User: The target is the bacterial DNA binding protein HU.

Target sequence: MNKKDLIKVVATETGFPMKDVQKTIDTFLKELSEEVNKEDVAIKDFGTFKTVIQKARIARNPATGELVEVPEKKVLKFKPSKNALSLKWL

Starting minibinder sequence: SNSERRLRRSMRLLRRLGRFLRRYAKNGDSESFFLALTLFFTTVIKALNAAESRRQRERVKREARRMLREVLKEAEDEEIADQARDVIEVLSS

Predicted starting complex, target first:
Amino acid sequence: MNKKDLIKVVATETGFPMKDVQKTIDTFLKELSEEVNKEDVAIKDFGTFKTVIQKARIARNPATGELVEVPEKKVLKFKPSKNALSLKWL
Amino acid sequence: SNSERRLRRSMRLLRRLGRFLRRYAKNGDSESFFLALTLFFTTVIKALNAAESRRQRERVKREARRMLREVLKEAEDEEIADQARDVIEVLSS
Repeated sequence: MNKKDLIKVVATETGFPMKDVQKTIDTFLKELSEEVNKEDVAIKDFGTFKTVIQKARIARNPATGELVEVPEKKVLKFKPSKNALSLKWL
Repeated sequence: SNSERRLRRSMRLLRRLGRFLRRYAKNGDSESFFLALTLFFTTVIKALNAAESRRQRERVKREARRMLREVLKEAEDEEIADQARDVIEVLSS
């Protein structure tokens, strides 16, 4: 699922206009990415968002079959909380 | 019933997300995997809240774990695999 698909799902579930959901999700991901570079971002009883280092590697492009160099980079990781199964978010 | 409709809708979305997760694990697309996994976990919680019995709740967890084990078969990136294993562990408690 890419961001566009995420936006569609959220708009359907909330009944909010797609444009408003897109702006909200874009801002959330931007702010999350910036904050997580400083320290982990915990959402109580749901989980923690972290930055991890994805090591440089050689990978195959599944579309072309070509081997490409994938440089080291920081990526977002989600670590779930065991408490989350009891959440009543609906 | 309203709960049954919500459970069926959540399980349909969960199966779609499972297919996306497998694709992104195979492709090594960590950013798309992160987004899909976060929504997958949220959707499991929604399905558990829609379940009306312990049997239904255990079925949801079992199916979600099965989907994530299929993701592990595709995952070549260790960080992707770690995230899938972390969710499986939560669903096993």

All structures here are predicted, and the rankings are computed from their interfaces rather than measured.

What happens with binder Val87 to Trp?

Expert: The mutant ranks far lower than the starting design. Val87, in helix 4, rests against target Pro80, whereas Trp yields no reliable model of the complex. The indole is probably too large for this spot.

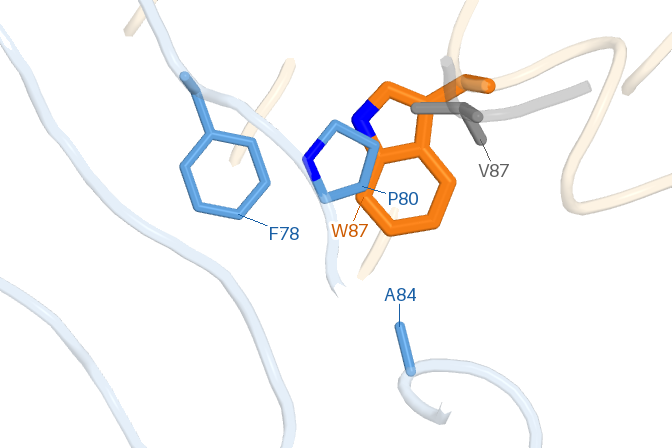
Val87 to Trp near target Phe78, Pro80 and Ala84, with the old side chain gray, the new one orange and target residues blue. The close-ups each come from a single predicted structure, whose polar contacts are dashed; the discussion ignores those that don't recur across predictions.

User: And binder Leu35 to Phe?

Expert: It ranks worse. Leu35, in helix 2, touches target Lys3, Leu6 and Leu29. With Phe the binder cannot be placed confidently, perhaps because a rigid ring fits poorly there.

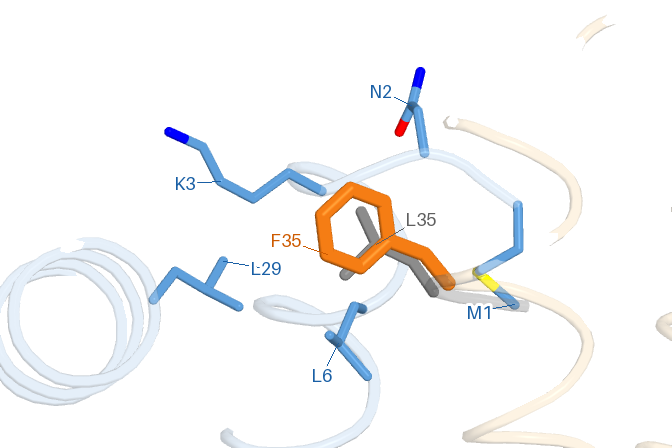
Leu35 to Phe beside target Lys3, Leu6 and Leu29.

User: What about binder Phe41 to Val?

Expert: This ranks lower. From helix 2, Phe41 reaches a hydrophobic patch of target Phe46, Phe78, Pro80 and Ala84. The mutant's placement is uncertain, but Val is plausibly too short to cover that patch.

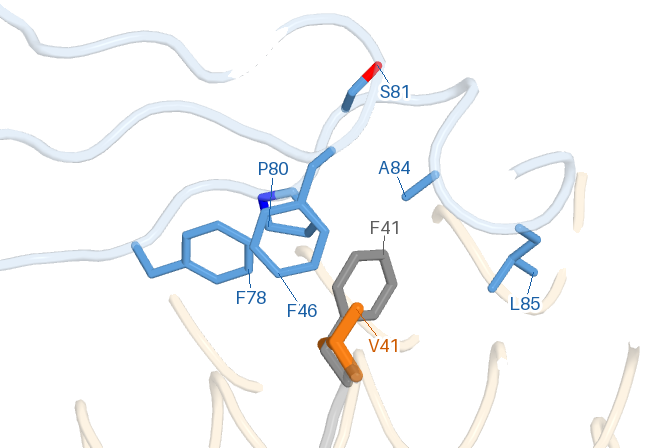
Phe41 to Val among target Phe46, Phe78, Pro80 and Ala84.

User: How does binder Tyr24 to Phe fare?

Expert: It ranks far higher and becomes the running best. Tyr24, in helix 1, touches target Met1 and hydrogen-bonds to the backbone of Met1 and Asn2. Phe, lacking the hydroxyl, lies against target Asn2 and Leu6.

Binder Phe20 gains target Leu6 and Val9, and binder Phe34 gains target Leu29, while binder Leu13 and Leu39 lose target Val9. Removing the polar tether may let helix 1 settle onto hydrophobic surface.

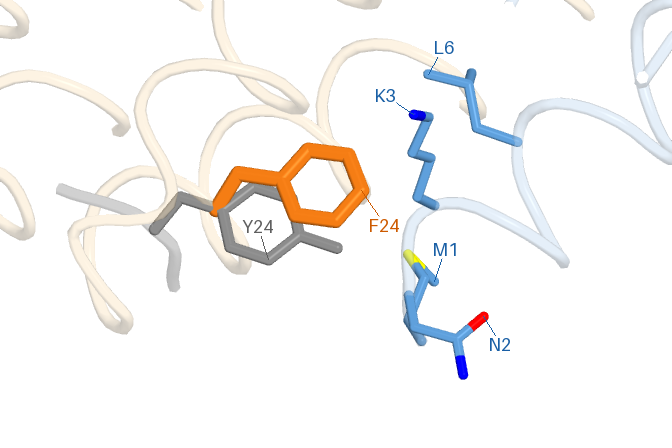
Tyr24 to Phe with target Met1, Asn2, Lys3 and Leu6.

User: On that background, what of binder Arg16 to Pro, Ile45 to Val, Glu79 to Pro and Glu89 to Gln?

Expert: Together they rank worse. Binder position 16 loses target Val9, and position 89 its faint contact with target Lys82. Val45 keeps target Ala84 and Leu90 but drops Phe46 and Leu87. Pro79 gains target Gln54 and Val75 but forfeits the salt bridge to Lys77. Proline may also disturb helix 1, though no single cause is isolated.

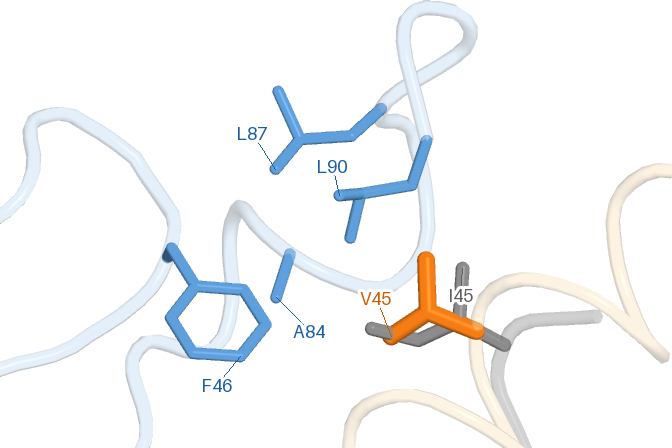
Ile45 to Val near target Phe46, Ala84, Leu87 and Leu90.

User: And binder Phe20 to Ile, Ser30 to Tyr, Leu35 to Ile and Lys46 to Met?

Expert: The combination ranks far worse. Ile20 retains target Met1 but loses Asp5, Leu6 and Val9, and Met46 loses target Leu90. Tyr30 shifts a hydrogen bond from target Gln54 to the Leu76 backbone, and Ile35 adds target Lys3 and Leu29. Binder Glu79 also parts from target Val52 and Lys77. The missing Phe20 ring is one plausible cause.

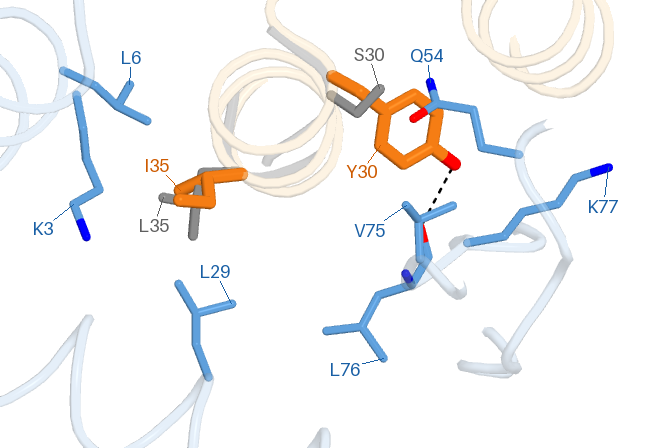
Leu35 to Ile and Ser30 to Tyr with target Lys3, Leu6, Leu29, Gln54 and Leu76.

User: What about binder Glu31 to Lys, Phe41 to Leu, Glu76 to Ala and Glu79 to Tyr?

Expert: This mutant ranks far lower, with no dependable placement. In the running best, binder Glu31 and Glu79 pair with target Lys3 and Lys77, while the binder's loop residue Glu76 has no lasting contact. Charge repulsion at 31 and loss of the Phe41 ring could both contribute.

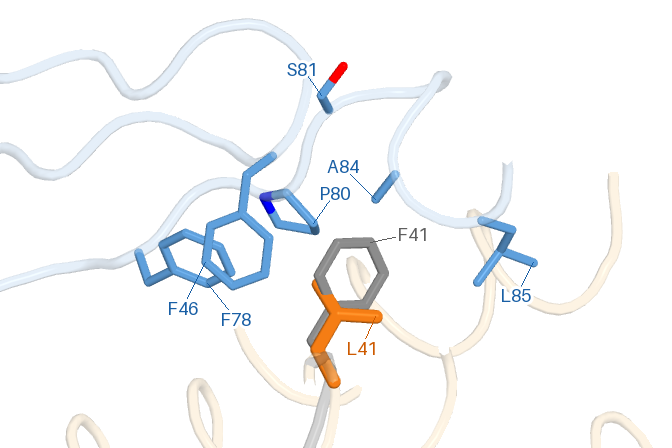
Phe41 to Leu beside target Phe46, Phe78, Pro80 and Ala84.

User: How about binder Ile45 to Leu alone?

Expert: It ranks far worse. This helix 2 position keeps target Phe46 and Ala84 but trades Leu87 and Leu90 for Leu85. Binder Leu48 loses target Leu85, and binder Asn49 its hydrogen bond to the target Leu87 backbone. Ile and Leu are the same size, so the branching pattern probably matters.

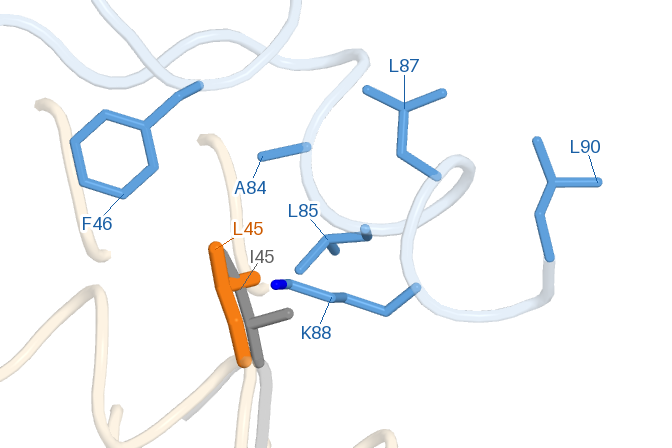
Ile45 to Leu among target Phe46, Ala84, Leu85, Leu87 and Leu90.

User: And binder Asp82 to Glu?

Expert: The ranking is about the same, so Asp stays. Asp82, in helix 4, only grazes target Lys77, while the longer Glu lies against it and forms a salt bridge. That added contact brings no evident benefit.

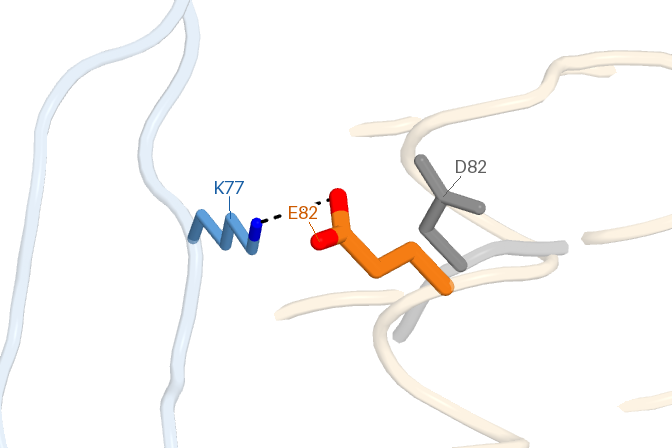
Asp82 to Glu next to target Lys77.

User: What does binder Thr42 to Ile do?

Expert: It ranks roughly level and is not kept. This helix 2 position exchanges target Leu90 for Phe46, possibly an even trade.

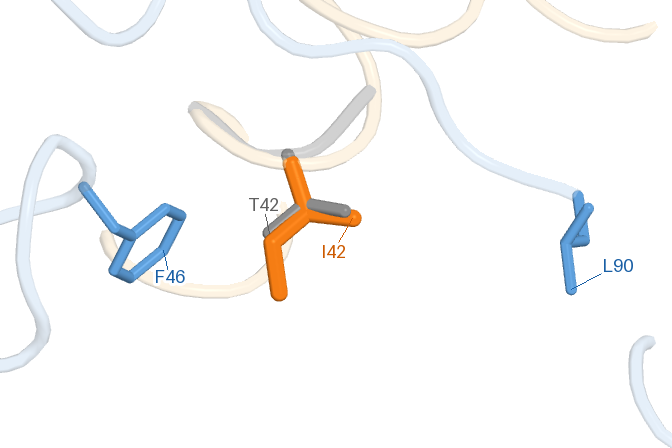
Thr42 to Ile with target Phe46 and Leu90.

User: And binder Asp86 to Trp?

Expert: Trp ranks lower. Asp86, in helix 4, touches target Pro80 and forms a salt bridge with Lys79. Trp spreads across target Lys77 through Pro80, but the broader contact apparently fails to replace that charge pair, even with binder Asp82 now bridging to target Lys77.

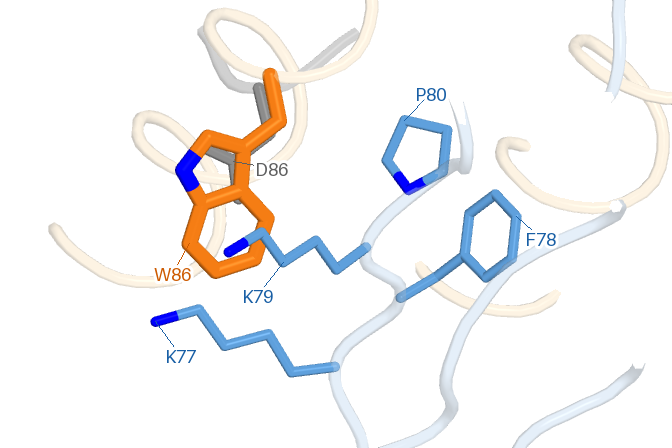
Asp86 to Trp alongside target Lys77, Phe78, Lys79 and Pro80.

User: What about binder Gln83 to Arg?

Expert: That ranks far lower. Gln83, in helix 4, lies against target Lys77 and hydrogen-bonds to the Phe78 backbone. Arg gives no trustworthy model, and a positive charge beside that lysine is a likely reason.

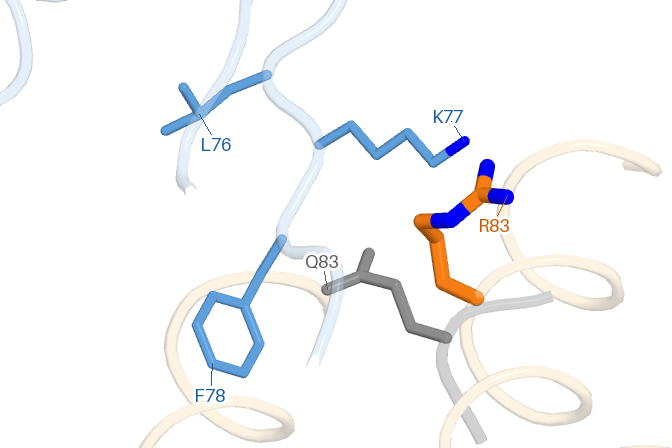
Gln83 to Arg near target Leu76, Lys77 and Phe78.

User: How does binder Phe34 to Leu fare?

Expert: It ranks better and joins Phe24 in the running best. From helix 2, Leu keeps target Phe49, Leu76, Lys77 and Phe78 while giving up Leu29 and Leu32. Binder Glu79 gains target Gln54, and binder Asp82 a salt bridge to target Lys77. The smaller side chain may sit more comfortably against the target's strands.

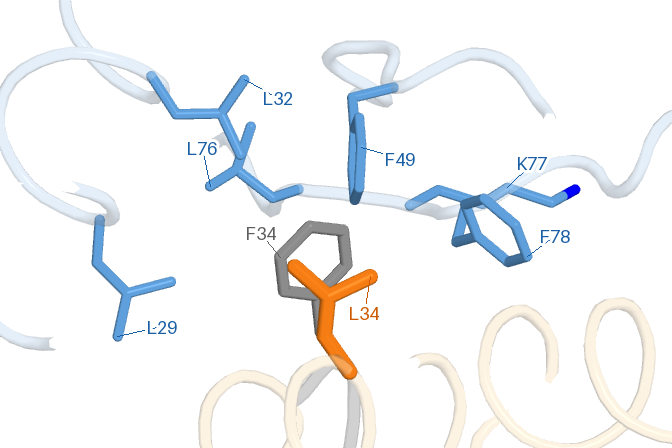
Phe34 to Leu among target Leu29, Leu32, Phe49, Leu76 and Phe78.

User: What of binder Leu13 to Phe, Thr38 to Val, Glu79 to Val and Gln83 to Met?

Expert: The mutant ranks higher, and all four substitutions carry forward. Phe13, in helix 1, adds target Val9, and Val38, in helix 2, adds target Phe46. In helix 4, Val79 gives up the salt bridge but lies against target Val52, Gln54, Val75 and Lys77. Met83 replaces the hydrogen bond to target Phe78 with packing. Better hydrophobic coverage may explain the gain, but the credit belongs to the set.

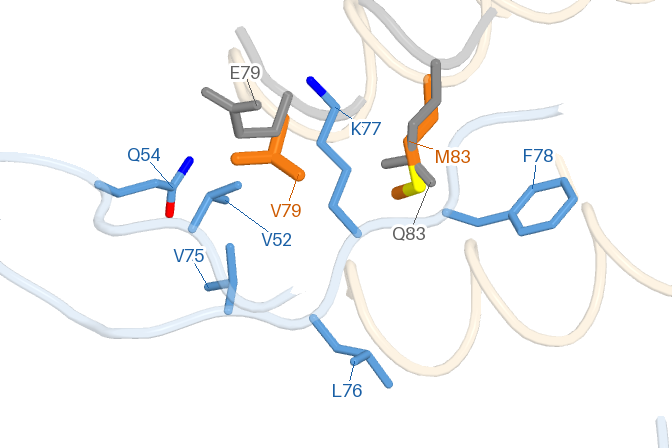
Glu79 to Val and Gln83 to Met with target Val52, Gln54, Val75, Lys77 and Phe78.

User: And binder Arg9 to Gly, Phe13 to Leu, Leu17 to Ala and Asn49 to His?

Expert: These rank far worse. Gly9 loses both the salt bridge and the backbone hydrogen bond to target Glu13, Leu13 loses target Val9, and Ala17 a faint contact with target Leu6. His49 preserves the bond to target Leu87 and adds Leu90. A less firmly anchored helix 1 is a reasonable guess.

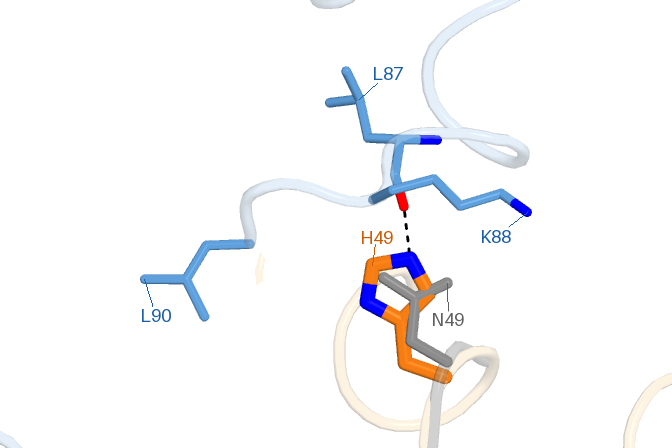
Asn49 to His beside target Leu87, Lys88 and Leu90.

User: What about binder Phe24 to Tyr, Val79 to Thr, Asp86 to Trp and Val90 to Arg?

Expert: The group ranks far lower. Tyr24 only skims target Asn2, Lys3 and Leu6, Thr79 loses target Val52 and Gln54, and Trp86 loses the salt bridge to target Lys79. Arg90 leaves target Leu85 and bonds to the Ser81 backbone. Tyr24 and Trp86 each fare worse in earlier single comparisons, making both suspects.

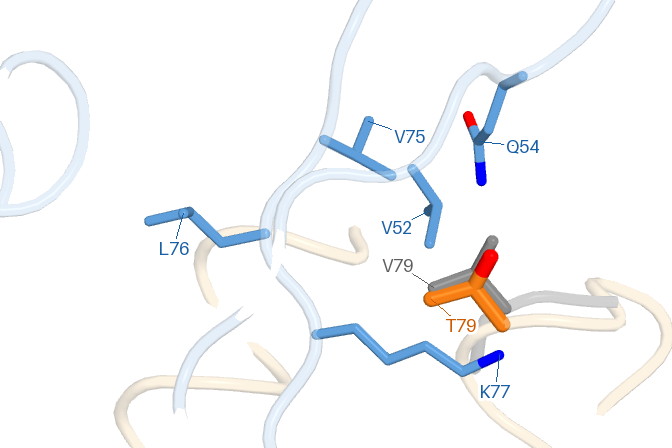
Val79 to Thr near target Val52, Gln54, Val75 and Lys77.

User: And binder Leu35 to Ile by itself?

Expert: Its rank is essentially unchanged, and Leu stays. Ile keeps target Leu6 and Ile25 and adds Lys3 and Leu29, while binder Leu39 loses target Leu6. The site seems to accept either aliphatic shape more readily than Phe.

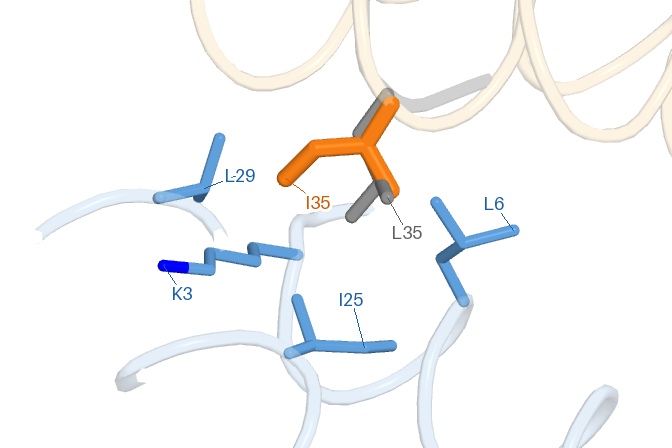
Leu35 to Ile with target Lys3, Leu6, Ile25 and Leu29.

User: How about binder Arg16 to Lys?

Expert: The two rank about equally, so Arg remains. In helix 1, Arg16 rests on target Val9, which Lys only brushes, suggesting that this contact contributes little.

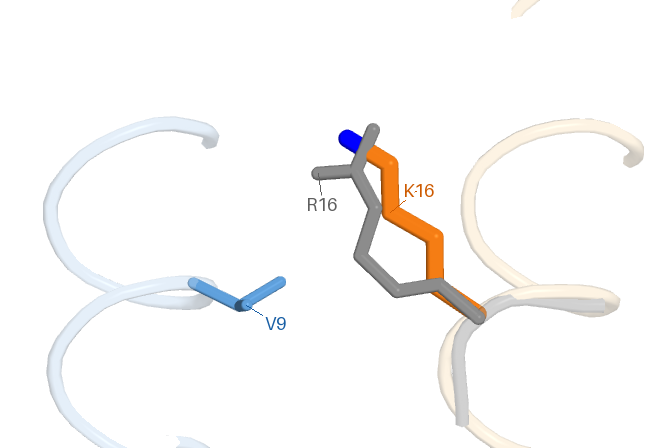
Arg16 to Lys beside target Val9.

User: What happens with binder Phe13 to His, Phe24 to Glu, Thr42 to Tyr and Lys46 to Trp?

Expert: It ranks far worse. His13 hydrogen-bonds to target Glu13 but loses Val9, and Glu24 leaves target Lys3 and Leu6, merely grazing Met1 and Asn2. Tyr42 and Trp46 move from target Leu90 to Trp89, with Tyr42 also reaching target Phe46. Replacing the nonpolar ring at 24 with a charge may be costly, though the effects cannot be separated.

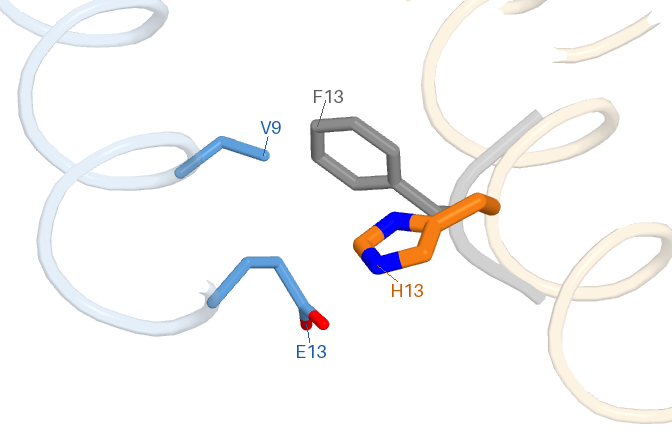
Phe13 to His near target Val9 and Glu13.

User: Which design is best overall?

Expert: It combines Tyr24 to Phe, Phe34 to Leu, Leu13 to Phe, Thr38 to Val, Glu79 to Val and Gln83 to Met. It ranks far higher than the start, and its interface is predicted with confidence.

Final sequence: SNSERRLRRSMRFLRRLGRFLRRFAKNGDSESFLLALVLFFTTVIKALNAAESRRQRERVKREARRMLREVLKEAEDEVIADMARDVIEVLSS

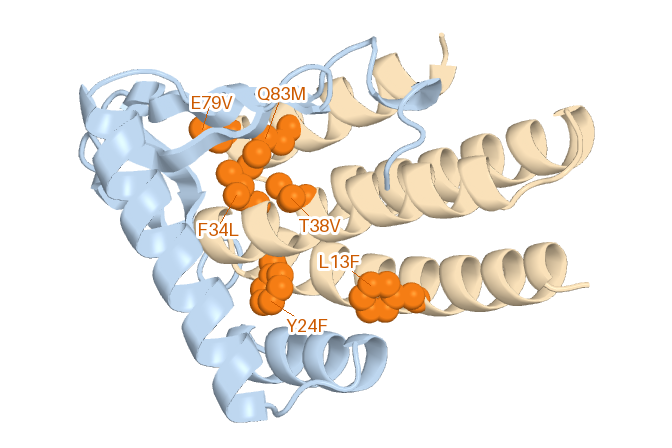
The whole final complex, with the target pale blue, the binder pale orange and side chains that differ from the start as orange spheres.

User: What does this target want from a binder?

Expert: The predictions favor closely fitted hydrophobic side chains. On binder helix 2, that means Phe41 and Ile45 against target Phe46 and Ala84, Leu34 against the target's strands, and Leu or Ile at 35. On helix 1, they favor Phe24 against target Leu6, probably supported by binder Phe20. On helix 4, compact Val87 suits target Pro80. Binder Phe13, Val38, Val79 and Met83 are favored as a group.

The preferred polar contacts include binder Asp86 with target Lys79 and, on less direct evidence, binder Arg9 with target Glu13 and binder Asn49 with the target Leu87 backbone.

In the binder, the predictions disfavor Tyr at 24, Phe at 35, Val at 41, Leu at 45, Arg at 83 and Trp at 86 or 87. They reward matching shape and charge more reliably than extra bulk or extra contacts.